# Nanobody replacements at a KTSC domain

The target is a KTSC domain-containing protein.

Target sequence: MNISSSNIRTADYDRKSRTLTMVFINRPRWVYTYYNVPPTVWTRFLQSNSKGQYFSAAIRDIYQYSRTIK

Starting nanobody, numbered sequentially like the target: QVQLQESGGGLVQPGGSLRLSCAASGSVSSIFFMGWYRQPPGKQREWVATIFDDGTLKYADSVKGRFAISRDNAKNTVYLQMNDLKPEDTAVYYCNADSNGGLSWGQGTQVTVSS

Predicted starting complex, target first:
């Protein structure tokens, strides 16, 4: 899912695996995968007025992640 | 939208303890989580702990075993019990909350662990 934000280019969520996949504008070759993200957090992210601020405050440091070059 | 007020900060010696409080007011019936961040001098704000509406607790690795987050639903207040404090715990501590009205932050309370 494409997200309009100053920091985030794309964000996608898989309910089965509970993983959040993100690509940031300033690192377009890197795909970040956040693990064990509750569906309610994804819903709140989508509803937020600032996706970048919500990510920084509610996701970035709380959930474990990995990253790969694509 | 909720309003948040932190209290309980102060000056403490290494090895000491403090208990921070964050009282929520306003539209408190729809809070999804509350948590604590801190901003050390000259550094970026960093996550400390979060308590979710289902009771799940999460902690940053640097505070596990020393800090405990808890909530009193009757008072709409979240606590951070900080034990075995170290100089590197010195920071402004901020409470945050997510509710139907969006993300809210408190104004912060200073914790200073003297060396």
């Amino acid at each position: 899912m494409n997200i309009s934000s100053s920091n985030i280019r794309t964000a996608d969520y898989d309910r089965k695996s509970r993983t959040l996949t993100m690509v940031f504008i300033n690192r377009p070759r890197w795909v970040y995968t956040y693990y064990n993200v509750p569906p309610t957090v994804w819903t709140r992210f989508l509803q937020s007025n600032s996706k970048g601020q919500y990510f920084s405050a509610a996701i970035r440091d709380i959930y474990q992640y990995s990253r790969t070059i694509k | 939208q909720v309003q948040l007020q932190e209290s309980g900060g102060g000056l403490v010696q290494p090895g000491g303890s403090l208990r921070l409080s964050c009282a929520a007011s306003g539209s408190v019936s729809s809070i999804f989580f509350m948590g604590w961040y801190r901003q050390p001098p000259g550094k970026q704000r960093e996550w400390v702990a979060t308590i979710f509406d289902d009771g799940t607790l999460k902690y940053a690795d640097s505070v596990k075993g020393r800090f405990a987050i808890s909530r009193d639903n009757a008072k709409n207040t979240v606590y951070l019990q900080m034990n075995d404090l170290k100089p590197e715990d010195t920071a402004v501590y901020y409470c945050n909350a997510d509710s139907n009205g969006g993300l809210s932050w408190g104004q912060g309370t200073q914790v200073t662990v003297s060396s």

Every structure and every effect on binding described here comes from computation, not from experiment.

## The binder's CDR3 loop

Round 1 makes the replacement G102T in the starting nanobody, our first reference. The binder's Gly102, in CDR3, only grazes the target's Arg44. G102T is a predicted loss for binding.

Thr102 brushes the target's Asn49 instead. Elsewhere, the binder's Phe32 gains packing against target Thr40 and Val41, and its Leu103 against target Tyr54. However, binder Ser99 loses its backbone hydrogen bond to Arg44, and binder Trp105 leaves target Ala57. Glycine allows backbone shapes that threonine resists, so the loop may have shifted at a cost the new packing does not repay. Gly102 stays.

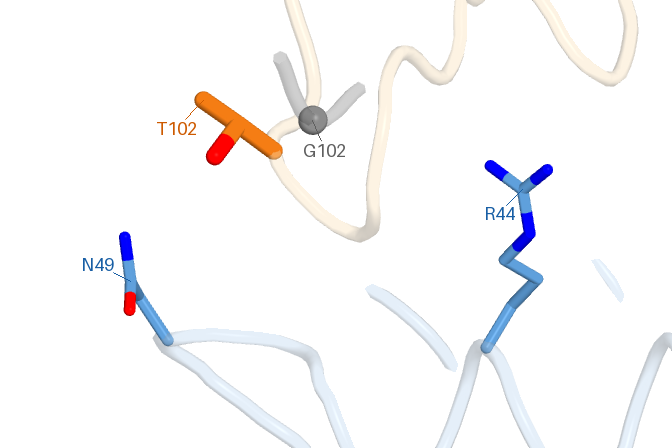
G102T near target Arg44 and Asn49, with the old side chain in gray, the new one in orange and target residues in blue. Only one of the repeated predictions is pictured each time, with dashes for its possible hydrogen bonds; the discussion ignores those that don't recur across predictions.

Round 2 tries D98K. The binder's Asp98 forms a salt bridge with the target's Arg44, and both hydrogen-bonds to and packs against the target's Tyr54. If D98K goes ahead, the reference is predicted to be by far the better binder.

The variant has no reliable pose, so its contacts cannot be read. Lysine would put a positive charge beside a positive arginine, probably turning attraction into repulsion. The replacement is dropped.

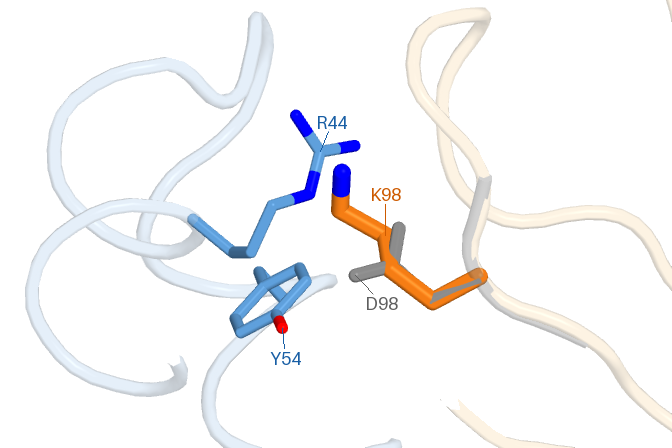
D98K superimposed on the reference pose, with target Arg44 and Tyr54.

Round 3 tests N96S at a binder residue that makes only slight contact with the target's Ala57. By prediction, the N96S variant should bind far less tightly than the reference.

No dependable complex emerges, and so faint a contact does not explain so large a drop. Asparagine's longer amide side chain may provide a polar interaction or loop support that serine cannot. Asn96 is retained.

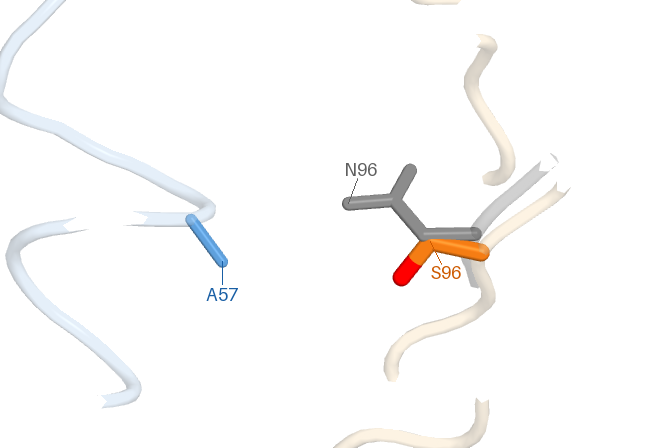
N96S beside target Ala57.

Round 4 returns to the binder's Gly102, at the fringe of target Arg44, with G102D. Predicted binding by this variant trails far behind that of the reference.

An acid near an arginine looks attractive, yet the variant cannot be placed with confidence. As with threonine, the trouble may lie in adding a side chain where the loop needs glycine's small size or flexibility. The reference is unchanged.

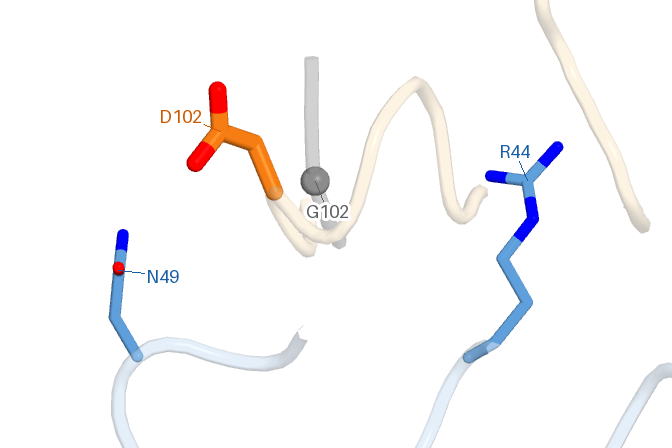
G102D with target Arg44 and Asn49.

Round 5 introduces S99T. The binder's Ser99 hydrogen-bonds to the target's Arg44 through its backbone. In the model, S99T renders the binder stickier toward the target.

Thr99 keeps that bond, and the binder's Phe33 gains packing against target Tyr54. The new side chain adds no contact of its own, so the benefit is probably indirect: threonine keeps a hydroxyl while its extra methyl group restricts the backbone, which may steady the loop. The S99T variant becomes the reference.

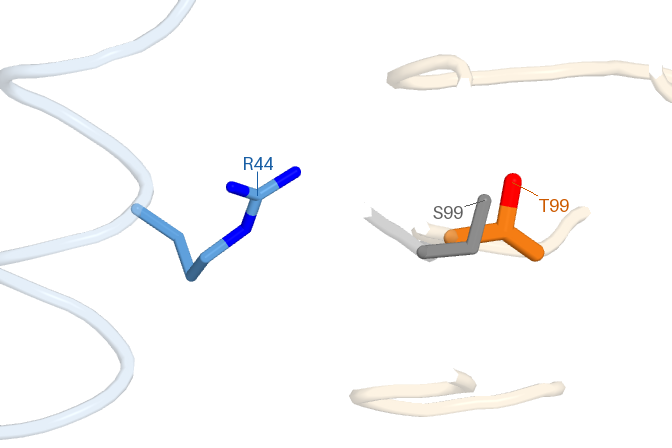
S99T beside target Arg44.

## CDR2 and the target's Ile62

Round 6 makes the replacement T50L. The binder's Thr50, in CDR2, lightly touches the target's Ile62. T50L is a large predicted loss for binding.

Leucine seems a natural partner for isoleucine, but no trustworthy pose results. Threonine branches at its first side-chain carbon, whereas leucine branches one carbon farther out and may carry its bulk where there is no room. Thr50 remains.

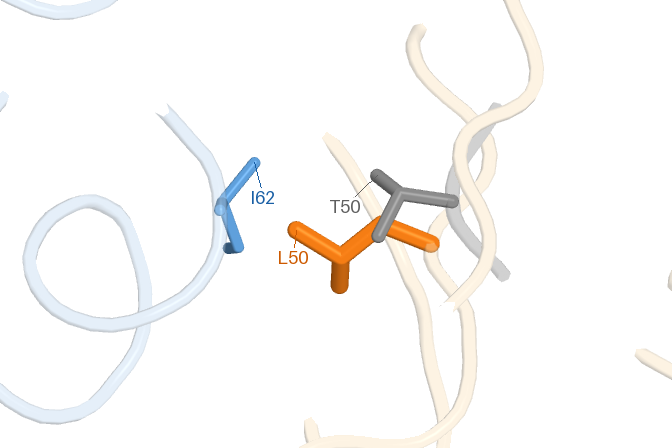
T50L beside target Ile62.

Round 7 tries F52L. The binder's Phe52 skims the target's Val41, Ile62 and Tyr63 without packing firmly on any of them. If F52L goes ahead, the reference is expected to be outperformed as a binder.

Leu52 makes only light contact itself, with target Pro38 and Tyr63, but the binder's Thr50 now packs against Ile62. Removing a bulky, poorly engaged ring may let CDR2 settle closer to the target. F52L joins S99T in the new reference.

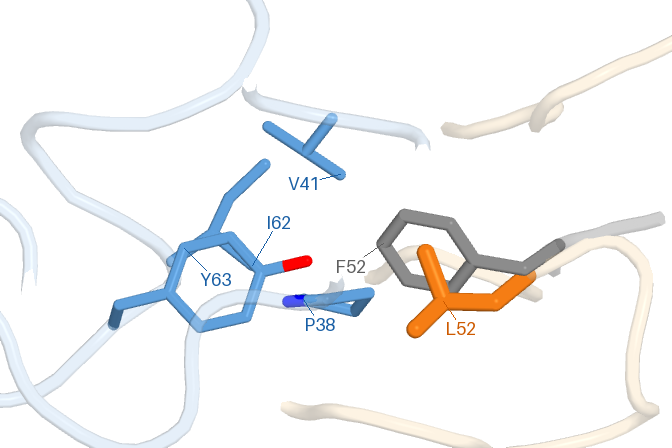
F52L among target Pro38, Val41, Ile62 and Tyr63.

## Around the target's Arg44 and Tyr54

Round 8 tests D98E, lengthening the binder side chain that pairs with target Arg44 and bonds to and packs on target Tyr54. According to the prediction, the D98E variant should bind much less tightly than the reference.

Its pose is uncertain even though the negative charge is preserved. One extra methylene group probably moves the carboxylate out of the position from which it reaches both partners. Geometry appears to matter as well as charge, and Asp98 stays.

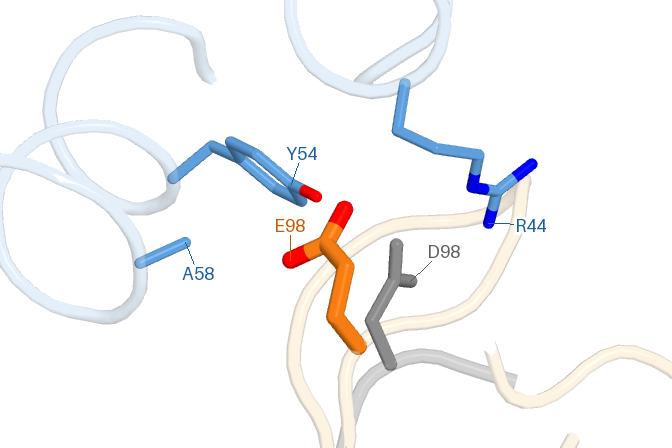
D98E superimposed on the reference pose, with target Arg44, Tyr54 and Ala58.

Round 9 moves to CDR1 with F32L. The binder's Phe32 packs against the target's Arg44. Modelled binding by the F32L variant falls well short of that of the reference.

No convincing arrangement of the two proteins is found. An aromatic ring offers arginine a flat face and can attract its positive charge, while leucine offers only hydrophobic bulk. That difference may explain why the same swap that suits position 52 is rejected here.

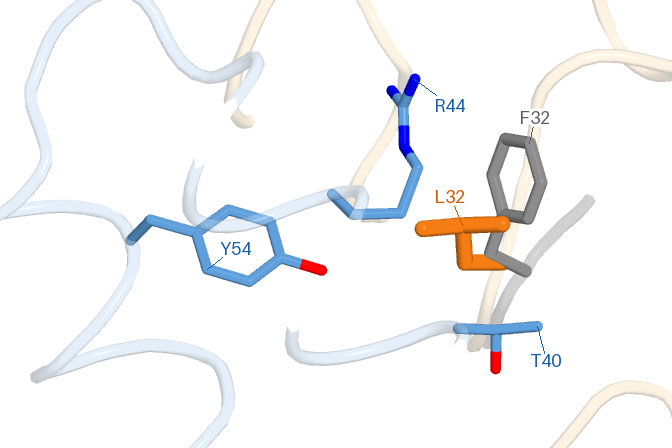
F32L superimposed on the reference pose, with target Thr40, Arg44 and Tyr54.

Round 10 tries F32W, placing a larger ring system where the binder's phenylalanine meets target Arg44. The prediction is that F32W renders the binder far less sticky toward the target.

Again the pose is unreliable, so aromatic character alone is not enough. Tryptophan may be too large, or differently shaped from the space available. Phe32 is kept.

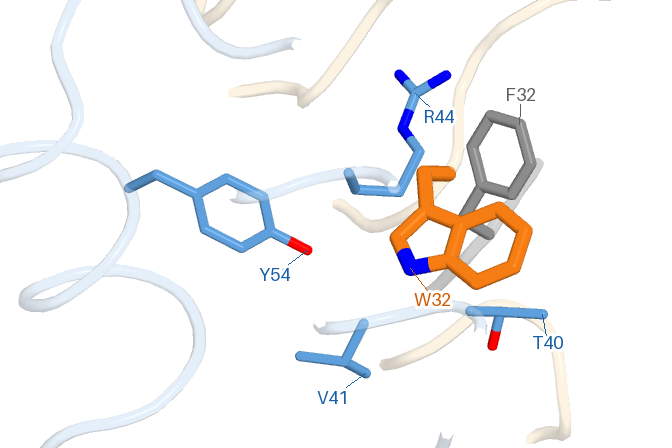
F32W with target Thr40, Val41, Arg44 and Tyr54.

## The Ile62 contact

Round 11 introduces T50I. In the current reference, the binder's Thr50 packs against the target's Ile62. T50I is predicted to be roughly binding-neutral.

Ile50 packs on the same residue, suggesting that threonine's hydroxyl is dispensable. Isoleucine shares threonine's early branch point, which may be why it is tolerated and leucine is not. The comparison is imperfect, because T50L was tested while the binder still had Phe52. With no clear gain, the reference keeps Thr50.

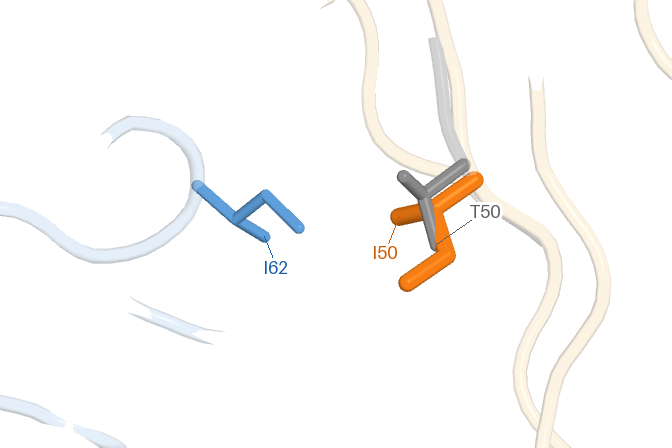
T50I beside target Ile62.

## Binder positions 98 and 99

Round 12 tests D98V at the binder aspartate that links target Arg44 and Tyr54. If D98V goes ahead, the reference is expected to remain much the better binder.

The model cannot settle on a pose. Valine is close to aspartate in size, but its side chain forms neither a salt bridge nor a hydrogen bond. Compactness without the polar chemistry seems insufficient, and the replacement is set aside.

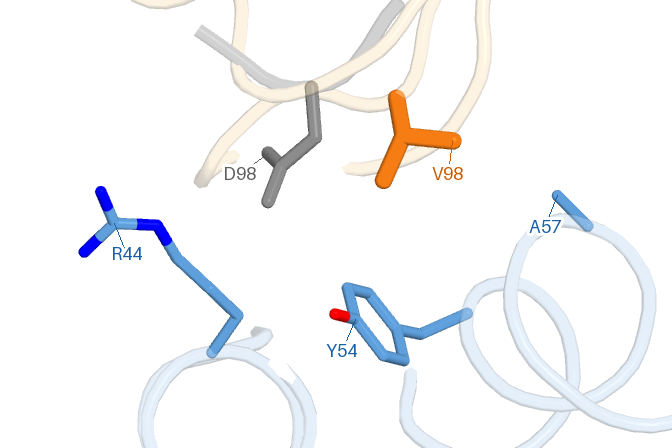
D98V with target Arg44, Tyr54 and Ala57.

Round 13 tries D98Y, putting an aromatic side chain in place of the same binder contacts with target Arg44 and Tyr54. The D98Y variant should, by computation, bind far less tightly than the reference.

Tyrosine could in principle stack on arginine and form a hydrogen bond, but no credible complex appears. It lacks the charge and is much larger, so it probably cannot reproduce aspartate's close fit. Asp98 stays.

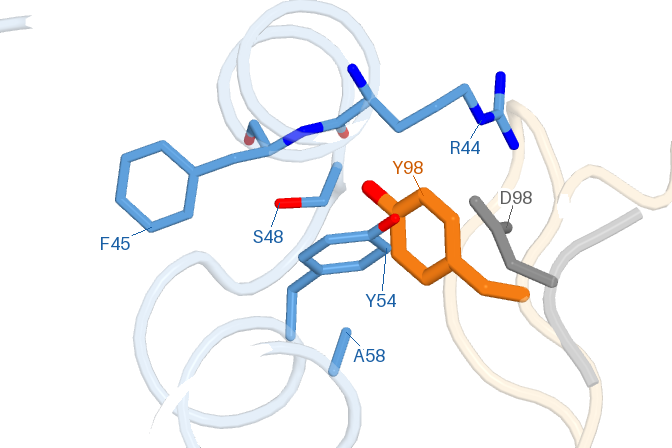
D98Y superimposed on the reference pose, with target Arg44, Phe45, Ser48, Tyr54 and Ala58.

Round 14 makes the replacement T99L. The binder's Thr99 holds target Arg44 through a backbone hydrogen bond. Predicted binding by the T99L variant lags far behind that of the reference.

The variant lacks a dependable pose. Leucine has the same backbone atoms, but a side chain influences where those atoms sit. Serine and threonine are both small and carry a hydroxyl, and either feature may help shape the loop. Thr99 is retained.

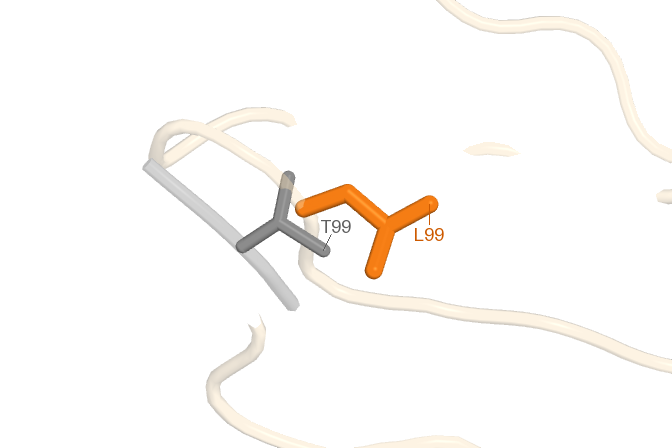
Close-up of T99L, with no target residue near enough to be drawn.

## CDR1 and CDR3 along the target's helices

Round 15 introduces F33W. The binder's Phe33, in CDR1, packs against the target's Ala58. F33W is predicted to render the binder stickier toward the target.

Trp33 packs against target Tyr54, Ala57 and Ala58, and also hydrogen-bonds to Tyr54. The binder's Leu103 gains packing on target Gln53. In exchange, binder Thr50 no longer packs on Ile62, and binder Asn96 loses a hydrogen bond that it makes to the Ala57 backbone in the reference.

The small alanines probably leave room for the broad indole ring, whose NH group offers a hydrogen bond that phenylalanine cannot. These gains appear to outweigh the losses, and F33W is carried into the reference.

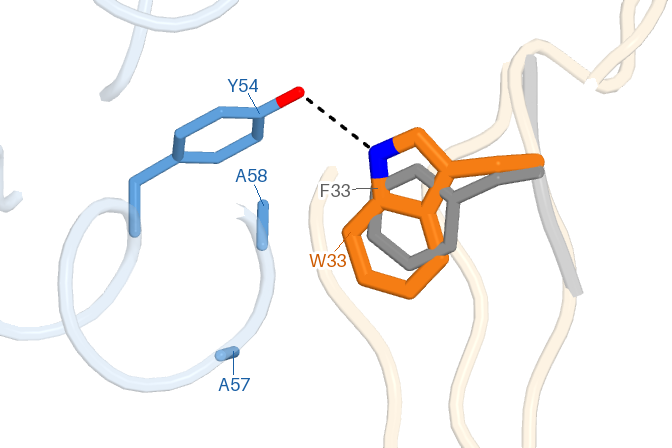
F33W with target Tyr54, Ala57 and Ala58.

Round 16 repeats D98Y with Trp33 present. The binder's Asp98 still forms its salt bridge to target Arg44 and its hydrogen bond and packing with target Tyr54. D98Y is a large predicted loss for binding.

As before, no pose can be trusted. Trp33's additional hold on Tyr54 apparently cannot make up for the aspartate, which is kept.

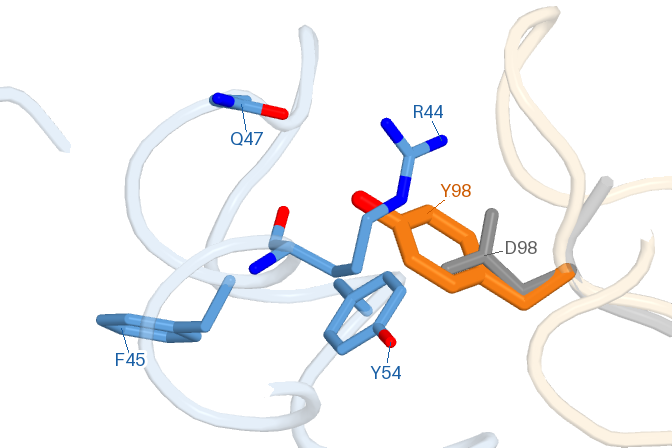
D98Y superimposed on the reference pose, with target Arg44, Phe45, Gln47 and Tyr54.

Round 17 tests F32I, replacing the binder ring that rests against target Arg44. If F32I goes ahead, the reference is predicted to be the stronger binder by a wide margin.

The variant's placement is uncertain. Taken with leucine and tryptophan, this suggests that the site needs both a flat aromatic face and phenylalanine's particular size. Phe32 remains.

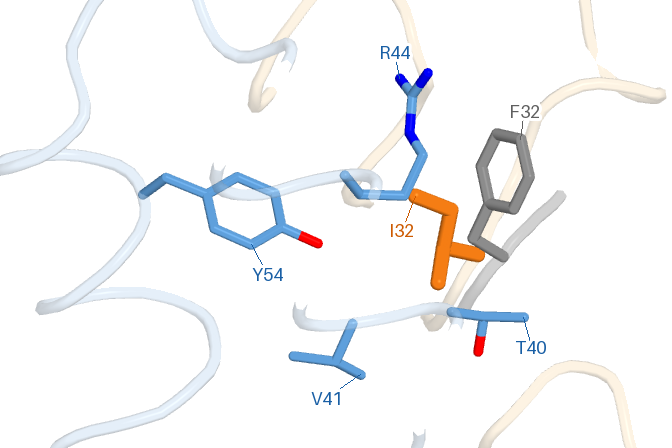
F32I superimposed on the reference pose, with target Thr40, Val41, Arg44 and Tyr54.

Round 18 tries G102K at the binder glycine that lies just within reach of target Arg44. The model indicates that the G102K variant should bind much less tightly than the reference.

No reliable complex forms in the prediction. Repulsion from Arg44 may contribute, but neutral and acidic replacements also fare worse than glycine. The simpler inference is that this part of the loop has little tolerance for a side chain. Gly102 stays.

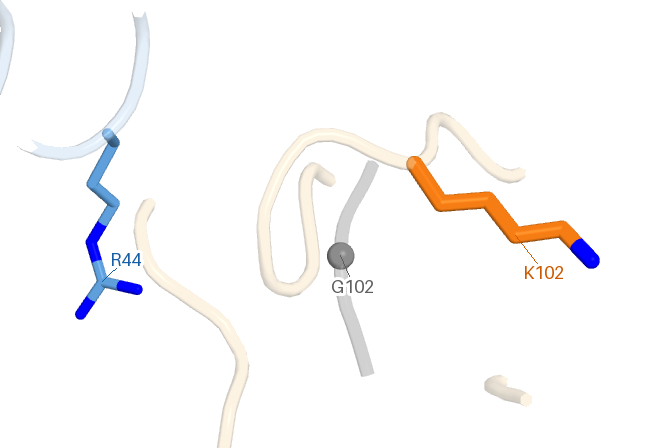
G102K beside target Arg44.

## What the target wants from a binder

The best design is the reference from round 15, carrying S99T, F52L and F33W. It has a confidently modelled interface and is predicted to bind far better than the starting nanobody.

Final sequence: QVQLQESGGGLVQPGGSLRLSCAASGSVSSIFWMGWYRQPPGKQREWVATILDDGTLKYADSVKGRFAISRDNAKNTVYLQMNDLKPEDTAVYYCNADTNGGLSWGQGTQVTVSS

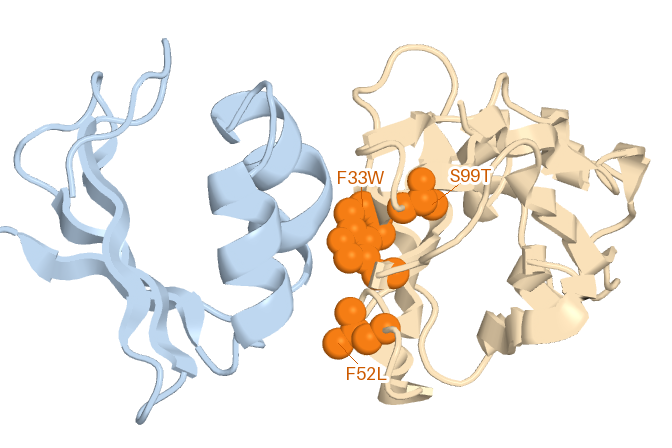
The final complex, with the target in pale blue, the binder in pale orange and side chains that differ from the start as orange spheres.

The predictions favor a precise fit around the target's helical Arg44 and Tyr54. Binder Asp98 links the two with a short acidic side chain, Phe32 lays a ring against Arg44, and Thr99 bonds to that arginine through its backbone. At binder position 33 they favor tryptophan, which bonds to Tyr54 and covers target Ala57 and Ala58.

Other binder residues complete the modelled interface, although their alternatives are untested. Framework Tyr37 hydrogen-bonds to the backbone of target Ser56 and Ala57 and packs on Ala57. Trp47 packs on target Asp61 and Ile62, Lys58 on Ile62 and Tyr63, and Leu103 on Gln53 and Ala57.

At lightly touching binder positions, the predictions favor leucine over phenylalanine at 52, threonine or isoleucine at 50, asparagine at 96 and glycine at 102. They argue against lengthening, neutralizing or reversing the acid at 98, exchanging Phe32 for an aliphatic or larger residue, and placing leucine at 50 or 99. Even a residue with little direct contact can matter greatly to predicted binding, perhaps by holding its neighbors in place.